User: The target is a bacterial mRNA interferase: MSTLKWAIMEANLDPVVGAEQKGSRPVLVVSNEEFNQIMPNVTIIPLTSTKRRLYPSEVLLSRGIAGQPLDSIAMIHQVRTISKMRLGNRLGYLTDLQIRVAVNEAIKEHFDLA
The starting binder is a nanobody, with each chain numbered sequentially: QVQLVESGGGLVQAGGSLRLSCAASGFDFRGYFMAWFRRAPGKEREFVAAIQGRYGATFYTDSVKGRFTISRDHAKNTVSLQMNSLRPEDTAVYYCAANDLATLDEEDFDYWGQGTRVTVSA

Co-folded model of the target and the binder:
Amino acid sequence: MSTLKWAIMEANLDPVVGAEQKGSRPVLVVSNEEFNQIMPNVTIIPLTSTKRRLYPSEVLLSRGIAGQPLDSIAMIHQVRTISKMRLGNRLGYLTDLQIRVAVNEAIKEHFDLA
Amino acid sequence: QVQLVESGGGLVQAGGSLRLSCAASGFDFRGYFMAWFRRAPGKEREFVAAIQGRYGATFYTDSVKGRFTISRDHAKNTVSLQMNSLRPEDTAVYYCAANDLATLDEEDFDYWGQGTRVTVSA
């Protein structure tokens, strides 16, 4: 079994306000695994299957990546720490190293980290 | 005014290597997926590889994984395809293309180069 970090999990993100990503949807877990083992929370990035232009701080997960049936956008700008109680079924796991690097680069850019 | 210009095609023996380059002008490719497609004699054009310009996420068709590497150079606004362990079935015209939608479907690519020919002899 793979770690919780880099897993794609179903999660209920409601309630939300404004432009926050809502609903039950796939999320990518990005919190480090020591945190994931100890704490009742995880940090996640929501996915959307909407076909549109990518905004800054977004990475494509093309269909078939991490077991996803549709092209998905990882919306790093919607990064959120949520309770593990919001998590549902495991949907997939991101193994592709270059896509992991891209996600990490988007996180760094979003937060102005080196 | 958007242009994509491929270079680096040629004749190579099986097992050899070539590096294709695509120079992009008229746009900042950070907002785009840059991709290589190829059309072999008598076949339909097919996806080879793509890279997300901004963060470098890469995507490959199965037949080239481990042999081909797509990369980008922001300073030169270029995308490259390093093709190693070439086989006769890699013989094709290779096209550089650009798409600003979150998809790798060929029909969504709006900008195309003229192509560069790669011939891999047995």

Advisor: All structures and outcomes here are computed predictions, untested by experiment.

User: The binder's D100 forms a salt bridge with target R53, and its L104 rests against target L60. Does D100->L + L104->Y reduce affinity?

Advisor: Yes, predicted affinity falls sharply. The mutant has no reliable pose, so contacts cannot show which edit is responsible. The starting design remains the reference.

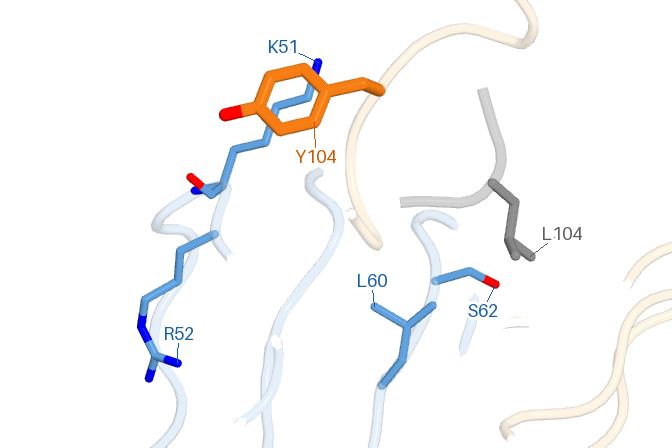
L104->Y is overlaid on the earlier pose near target K51, R52, L60 and S62, with the old side chain gray, the new one orange and target residues blue. Here and below, any dashes link polar atoms that lie close in one sampled model; the text follows the consensus of the predictions, so the two can differ.

User: Binder Y55 lies against target S57, E58, V59, A102, E105, A106 and E109, hydrogen bonding to E109 and the S57 backbone. Binder L104 touches target L60. Does binding get worse or better with Y55->V + L104->I?

Advisor: Much worse, the prediction says, and the binder cannot be placed with confidence. Valine may be too short to span the tyrosine's site, though either edit could contribute.

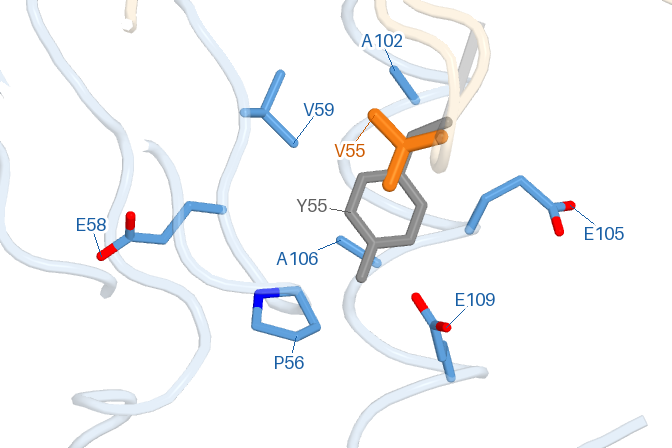
Y55->V is shown with target V59, A102, E105, A106 and E109.

User: Binder D108 pairs with target K51. After Y55->F + L104->T + D108->L, how well does the nanobody bind?

Advisor: Far less well than before, as modelled, with no dependable pose. The edits remove a hydrogen-bonding hydroxyl, a nonpolar side chain and a charge, any of which might matter.

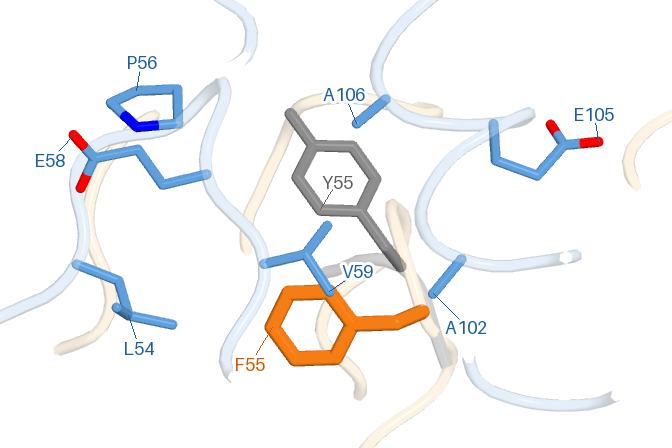
Y55->F appears among target E58, V59, A102, E105 and A106.

User: Binder Q52, in CDR2 with Y55, touches target L54 and hydrogen bonds to the target's E58 backbone. Is Q52->I + Y55->H an improvement over the reference?

Advisor: No, it is a large predicted step backward. The pose is uncertain, so the loss of glutamine's hydrogen bond is only one possible cause.

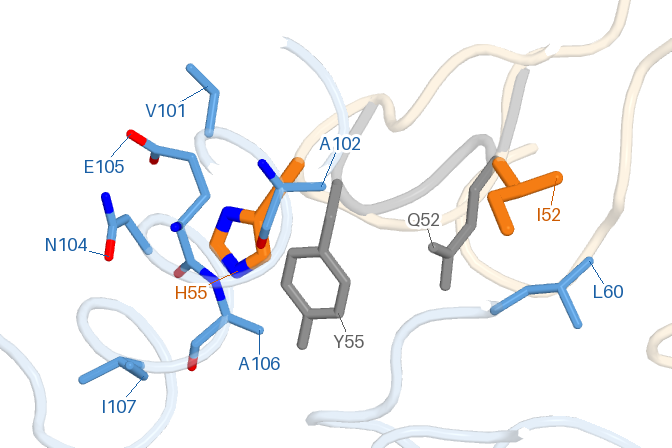
Q52->I + Y55->H is overlaid on the earlier pose near target L60, A102, E105 and A106.

User: Binder T58 touches target Q98, while binder D105 and D108 pair with target R63 and K51, respectively. Quick check on T58->S + D105->F + D108->Y: gain, loss, or wash?

Advisor: A large computed loss. The serine only grazes target I99, and neither aromatic ring finds a lasting contact. Giving up both salt bridges is a plausible cause.

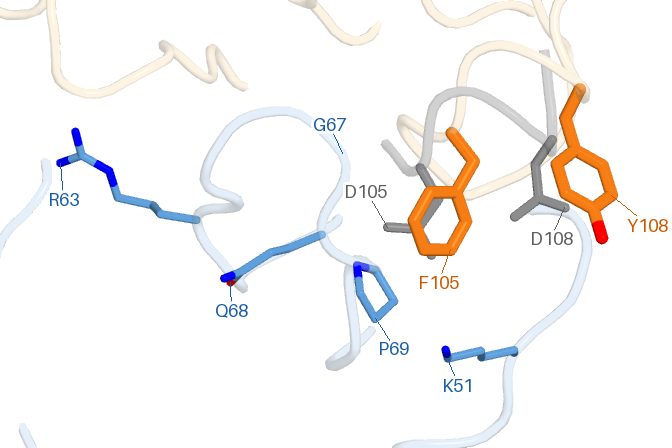
D105->F + D108->Y is shown near target K51, R63 and Q68.

User: Binder R54 forms a salt bridge with target E109, which binder Y55 also contacts. Does R54->Y + Y55->F + T58->N improve binding, or is it a liability?

Advisor: It is a severe liability in the prediction, leaving no trustworthy pose. Removing both the charge and the hydroxyl that engage target E109 may be the problem.

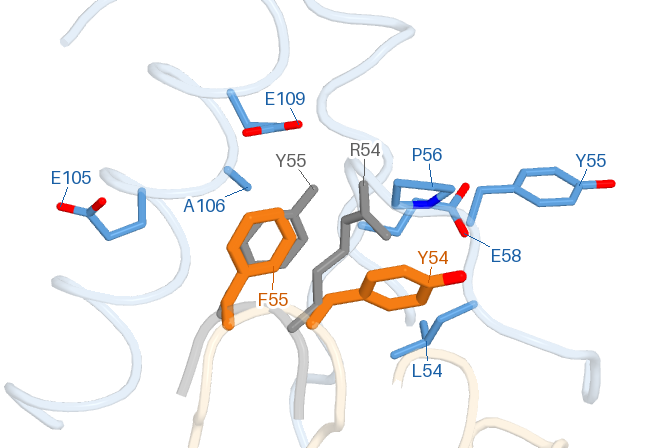
R54->Y + Y55->F appears with target P56, E58, E105 and E109.

User: Binder D105 pairs with target R63 but also sits near the negative target D71. Does D105->S alone reduce affinity?

Advisor: Yes, it reduces predicted affinity. Serine makes no stable contact, suggesting that the salt bridge is worth more than any relief from charge repulsion.

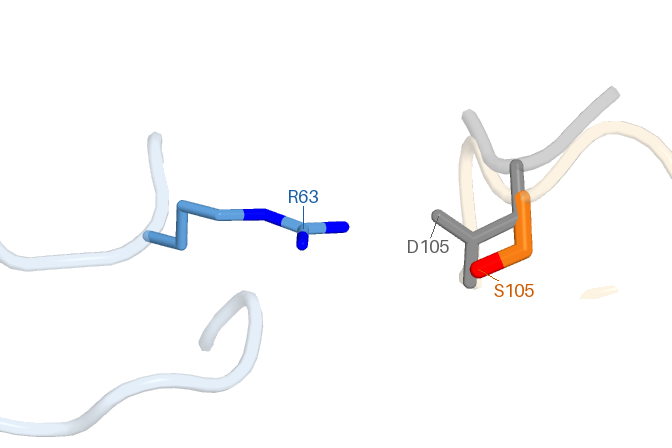
D105->S is shown beside target R63.

User: In the binder's CDR1, F33 contacts target L54 and L60; in its CDR3, L101 contacts target R52. Is binding worse or better with F33->I + L101->I?

Advisor: Better, by prediction, and this mutant becomes the reference. Binder I33 keeps both leucine contacts, while I101 reaches target K51 as well as R52. Binder Q52 and D100 gain hydrogen bonds to the target backbone at L60 and L54, respectively, and binder F59 meets target I65. The loops may fit more closely, though neither edit can be credited alone.

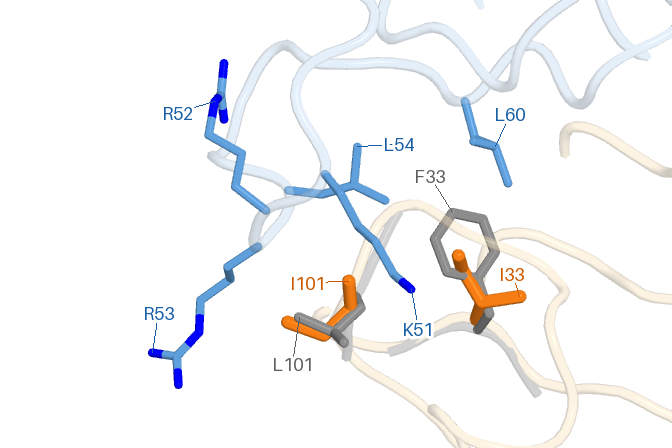
F33->I + L101->I appears with target K51, R52, R53, L54 and L60.

User: Binder A102 nestles against target L54 and I73 and shares a backbone hydrogen bond with target R52. After A102->G, how well does it bind?

Advisor: It is expected to bind less well. The backbone bond survives, but both nonpolar contacts vanish and several others shift. Alanine's methyl group probably fills a small hydrophobic space.

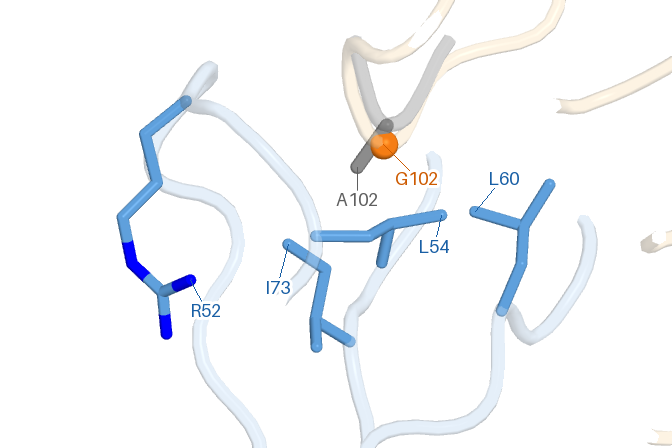
A102->G is shown with target R52, L54, L60 and I73.

User: Binder G53 has no lasting contact, and T58 only brushes target D96, Q98 and I99. Binder D100 pairs with target R53 and bonds to the target's L54 backbone. Is G53->I + T58->L + D100->S an improvement over the reference?

Advisor: Yes, a predicted improvement, and all three edits carry forward. Binder I53 has no consistent target partner, L58 leans on target Q98, and S100 keeps the backbone bond. The salt bridge to target R53 thus seems dispensable here, although the source of the gain is unresolved.

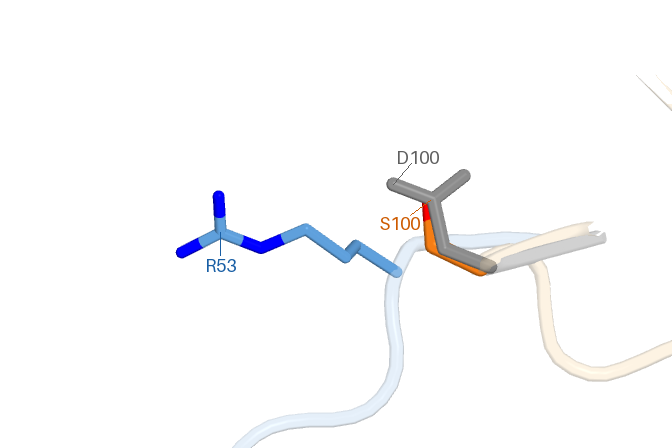
D100->S appears beside target R53.

User: Binder T103 touches target K51 and hydrogen bonds to target D71, while binder D108 pairs with that same lysine. Is T103->V + D108->W a gain, loss, or wash?

Advisor: A modelled loss. Both new side chains touch target K51, and valine also meets target D71, but the hydrogen bond and salt bridge are gone. Nonpolar contact seems a poor substitute on this charged patch.

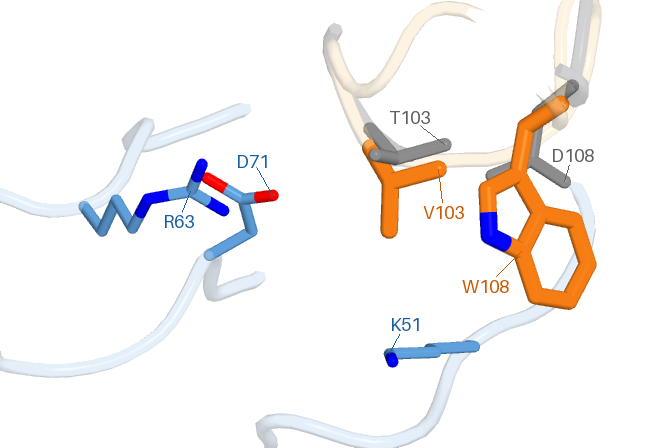
T103->V + D108->W is shown with target K51, R63 and D71.

User: Back at the binder alanine facing target L54 and I73, does A102->R improve binding, or is it a liability?

Advisor: It is a major predicted liability. Arginine adds hydrogen bonds to the target backbone at S49, T50 and D71, yet binder Q52, T103 and L104 lose contacts. A long, charged side chain probably crowds this small site.

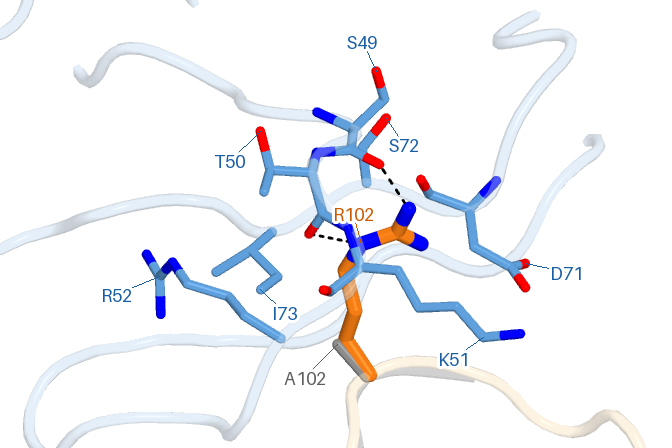
A102->R appears among target S49, T50, K51, D71 and I73.

User: Binder S100 and A102 make backbone hydrogen bonds with target L54 and R52, respectively. Does S100->D + A102->Y reduce affinity?

Advisor: Yes, computed affinity drops greatly. Aspartate restores the salt bridge to target R53, and tyrosine touches a broad target patch including S49, K51, L60 and I73. These added contacts do not explain the drop. Since earlier references tolerate D100, the bulky ring is the likelier culprit.

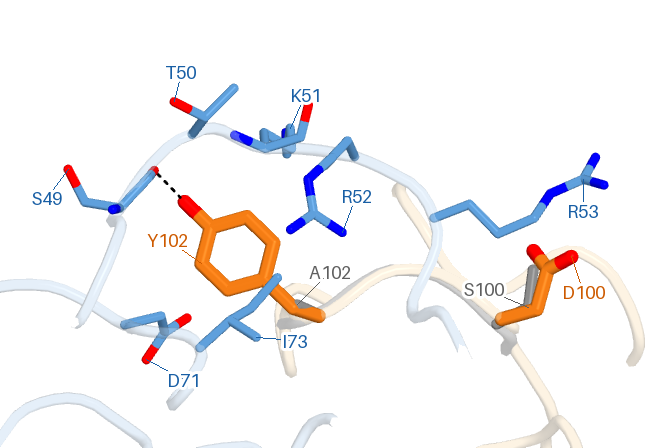
S100->D + A102->Y is shown with target S49, K51, R53 and I73.

User: Binder A57 skims target V59, L60 and A102, binder S100 holds the target's L54 backbone, and binder L104 contacts target L60 and S62. Does binding get worse or better with A57->I + S100->E + L104->F?

Advisor: Much worse, as predicted. Isoleucine meets target V59, Q98, I99 and A102, glutamate pairs with target R53, and phenylalanine keeps leucine's partners. Binder Y55 loses its packing against target S57, but the contacts offer no clear explanation for so large a fall.

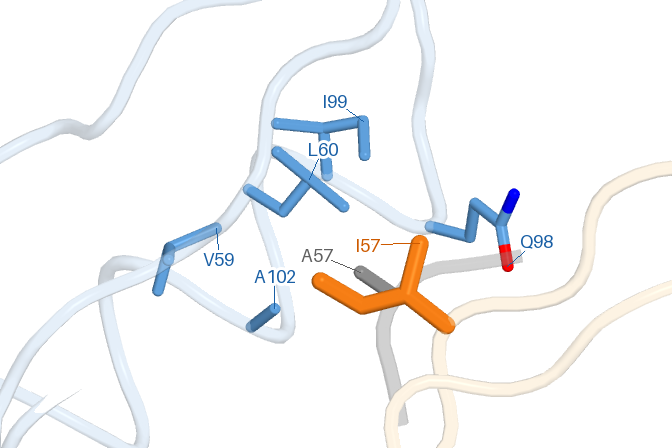
A57->I appears with target V59, L60, Q98, I99 and A102.

User: Binder T103 still touches target K51 and hydrogen bonds to target D71. After T103->S, how well does it bind?

Advisor: Better than before, according to the prediction, making this the new reference. Serine only brushes target K51, L60 and D71. Binder D108 now presses against target K51, while binder Q52 slips away from target L54. Dropping a methyl group may let the lysine settle, but that is an inference.

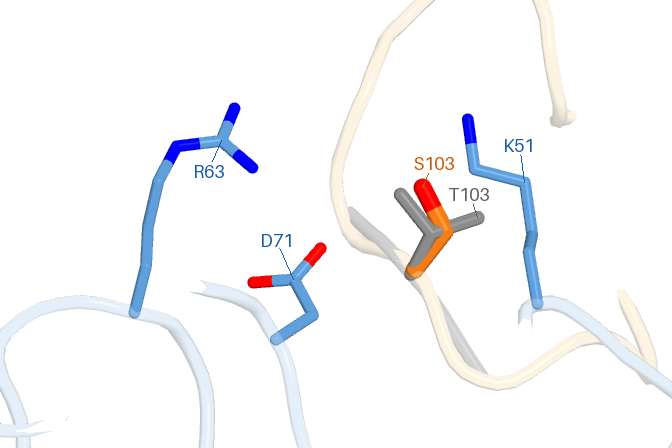
T103->S is shown near target K51, R63 and D71.

User: Binder R54 rests on target P56 and pairs with target E109. Is R54->W an improvement over the reference?

Advisor: No, it is a big computed step backward. Tryptophan touches both residues and hydrogen bonds to the glutamate, but cannot form a salt bridge. Binder R30 also loses its bridge to target E109, which appears to need positive partners.

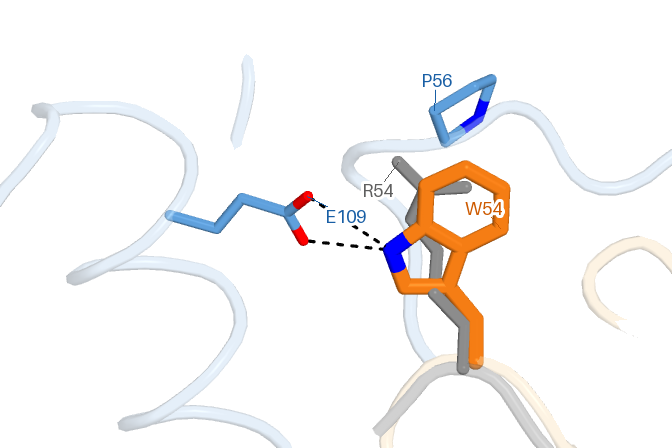
R54->W appears with target P56 and E109.

User: Binder Y55 spans the target from S57 to E109, binder I101 touches target K51 and R52, and binder D105 now pairs with target K51 and R63. Quick check on Y55->L + I101->Y + D105->E: gain, loss, or wash?

Advisor: A predicted loss. Leucine retains only target V59, E105 and A106, with no hydrogen bonds. The new tyrosine adds target R53, while glutamate keeps target R63 but loses K51. The lost contacts may outweigh the added ones.

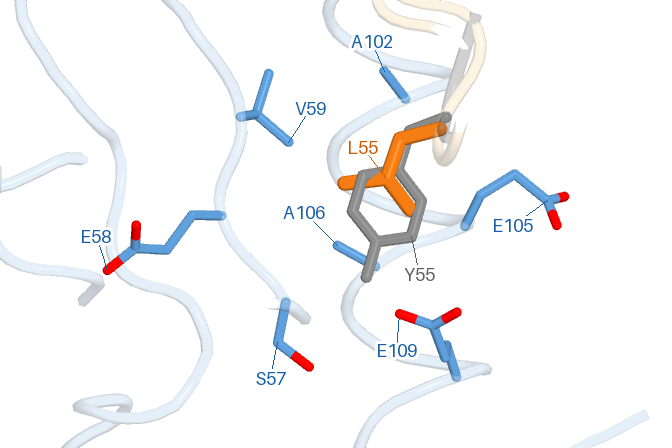
Y55->L is shown with target S57, V59, E105, A106 and E109.

User: Binder I33 sits against target L54. Does I33->T improve binding, or is it a liability?

Advisor: It is a liability, as modelled. Threonine scarcely reaches target L54 and L60, and is probably too small and polar for these leucines.

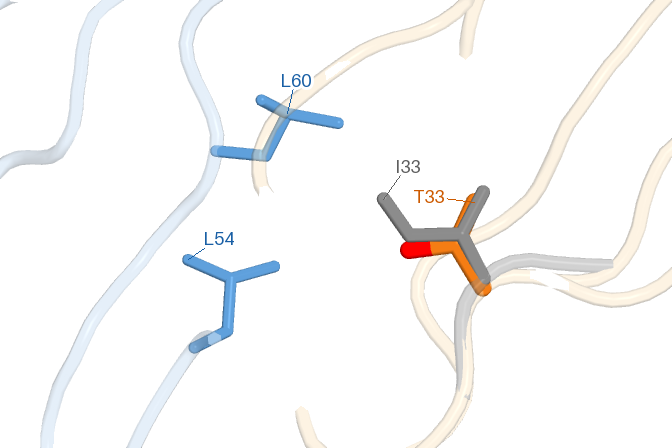
I33->T appears beside target L54 and L60.

User: Binder Y55 hydrogen bonds to target S57 and E109, binder S100 bonds to target L54, and binder D105 pairs with target K51 and R63. Does Y55->H + S100->T + D105->T reduce affinity?

Advisor: Yes, expected affinity falls steeply. Histidine bonds to the target's P56 backbone and touches V59, A102 and A106, but misses E109. Binder T100 adds a hydrogen bond to target R53, while binder T105 has no steady partner. The smaller ring and missing salt bridges may both contribute.

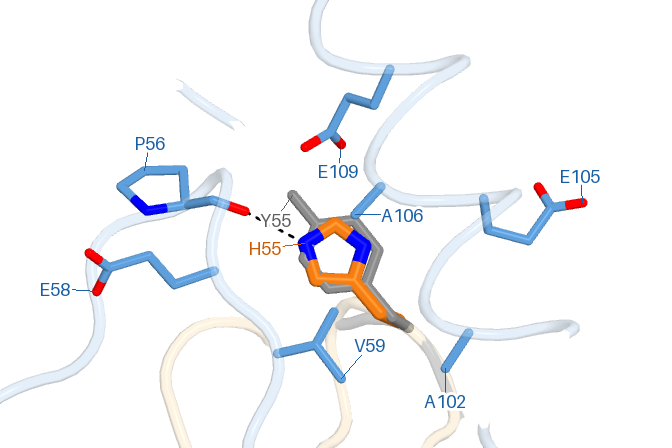
Y55->H is shown with target P56, V59, A102, A106 and E109.

User: Which design is best overall?

Advisor: The one carrying F33->I + G53->I + T58->L + D100->S + L101->I + T103->S. It is predicted to bind far better than the start, with a confidently modelled interface.
Its sequence is: QVQLVESGGGLVQAGGSLRLSCAASGFDFRGYIMAWFRRAPGKEREFVAAIQIRYGALFYTDSVKGRFTISRDHAKNTVSLQMNSLRPEDTAVYYCAANSIASLDEEDFDYWGQGTRVTVSA

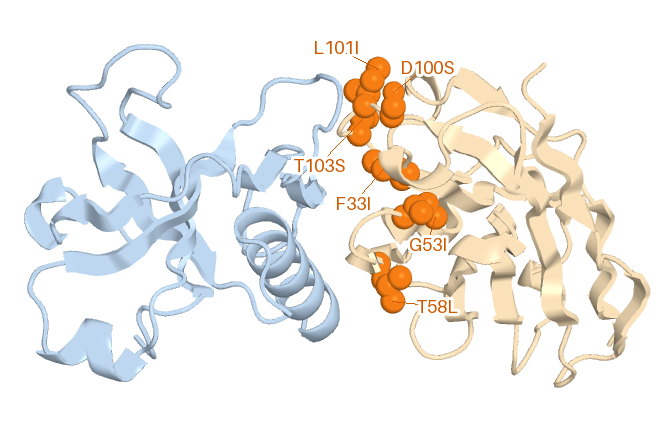
The final complex shows the target in pale blue and the binder in pale orange, with side chains that differ from the start as orange spheres.

User: What does this target want from a binder?

Advisor: The predictions favor matched charges: binder R30 and R54 facing target E109, binder D105 facing target K51 and R63, and binder D108 facing target K51. They also favor nonpolar cover for target L54 and L60, supplied by binder I33, F59 and L104.

In CDR2, binder Q52 hydrogen bonds to the target's strand backbone, and binder Y55 spans that strand and a helix. Every mutant replacing binder Y55 or L104 is predicted to bind worse, though neither is ever changed alone.

In CDR3, the predictions favor alanine at binder position 102 and serine over threonine at 103, with the backbones of binder S100 and A102 bonding to target L54 and R52. Binder I53, L58, S100 and I101 belong to favorable combinations, but their individual value is unknown.

The predictions argue against glycine or bulk at binder position 102, a small polar residue at 33, and removing the charge at 54 or 105. Larger side chains can add contacts here while lowering predicted affinity.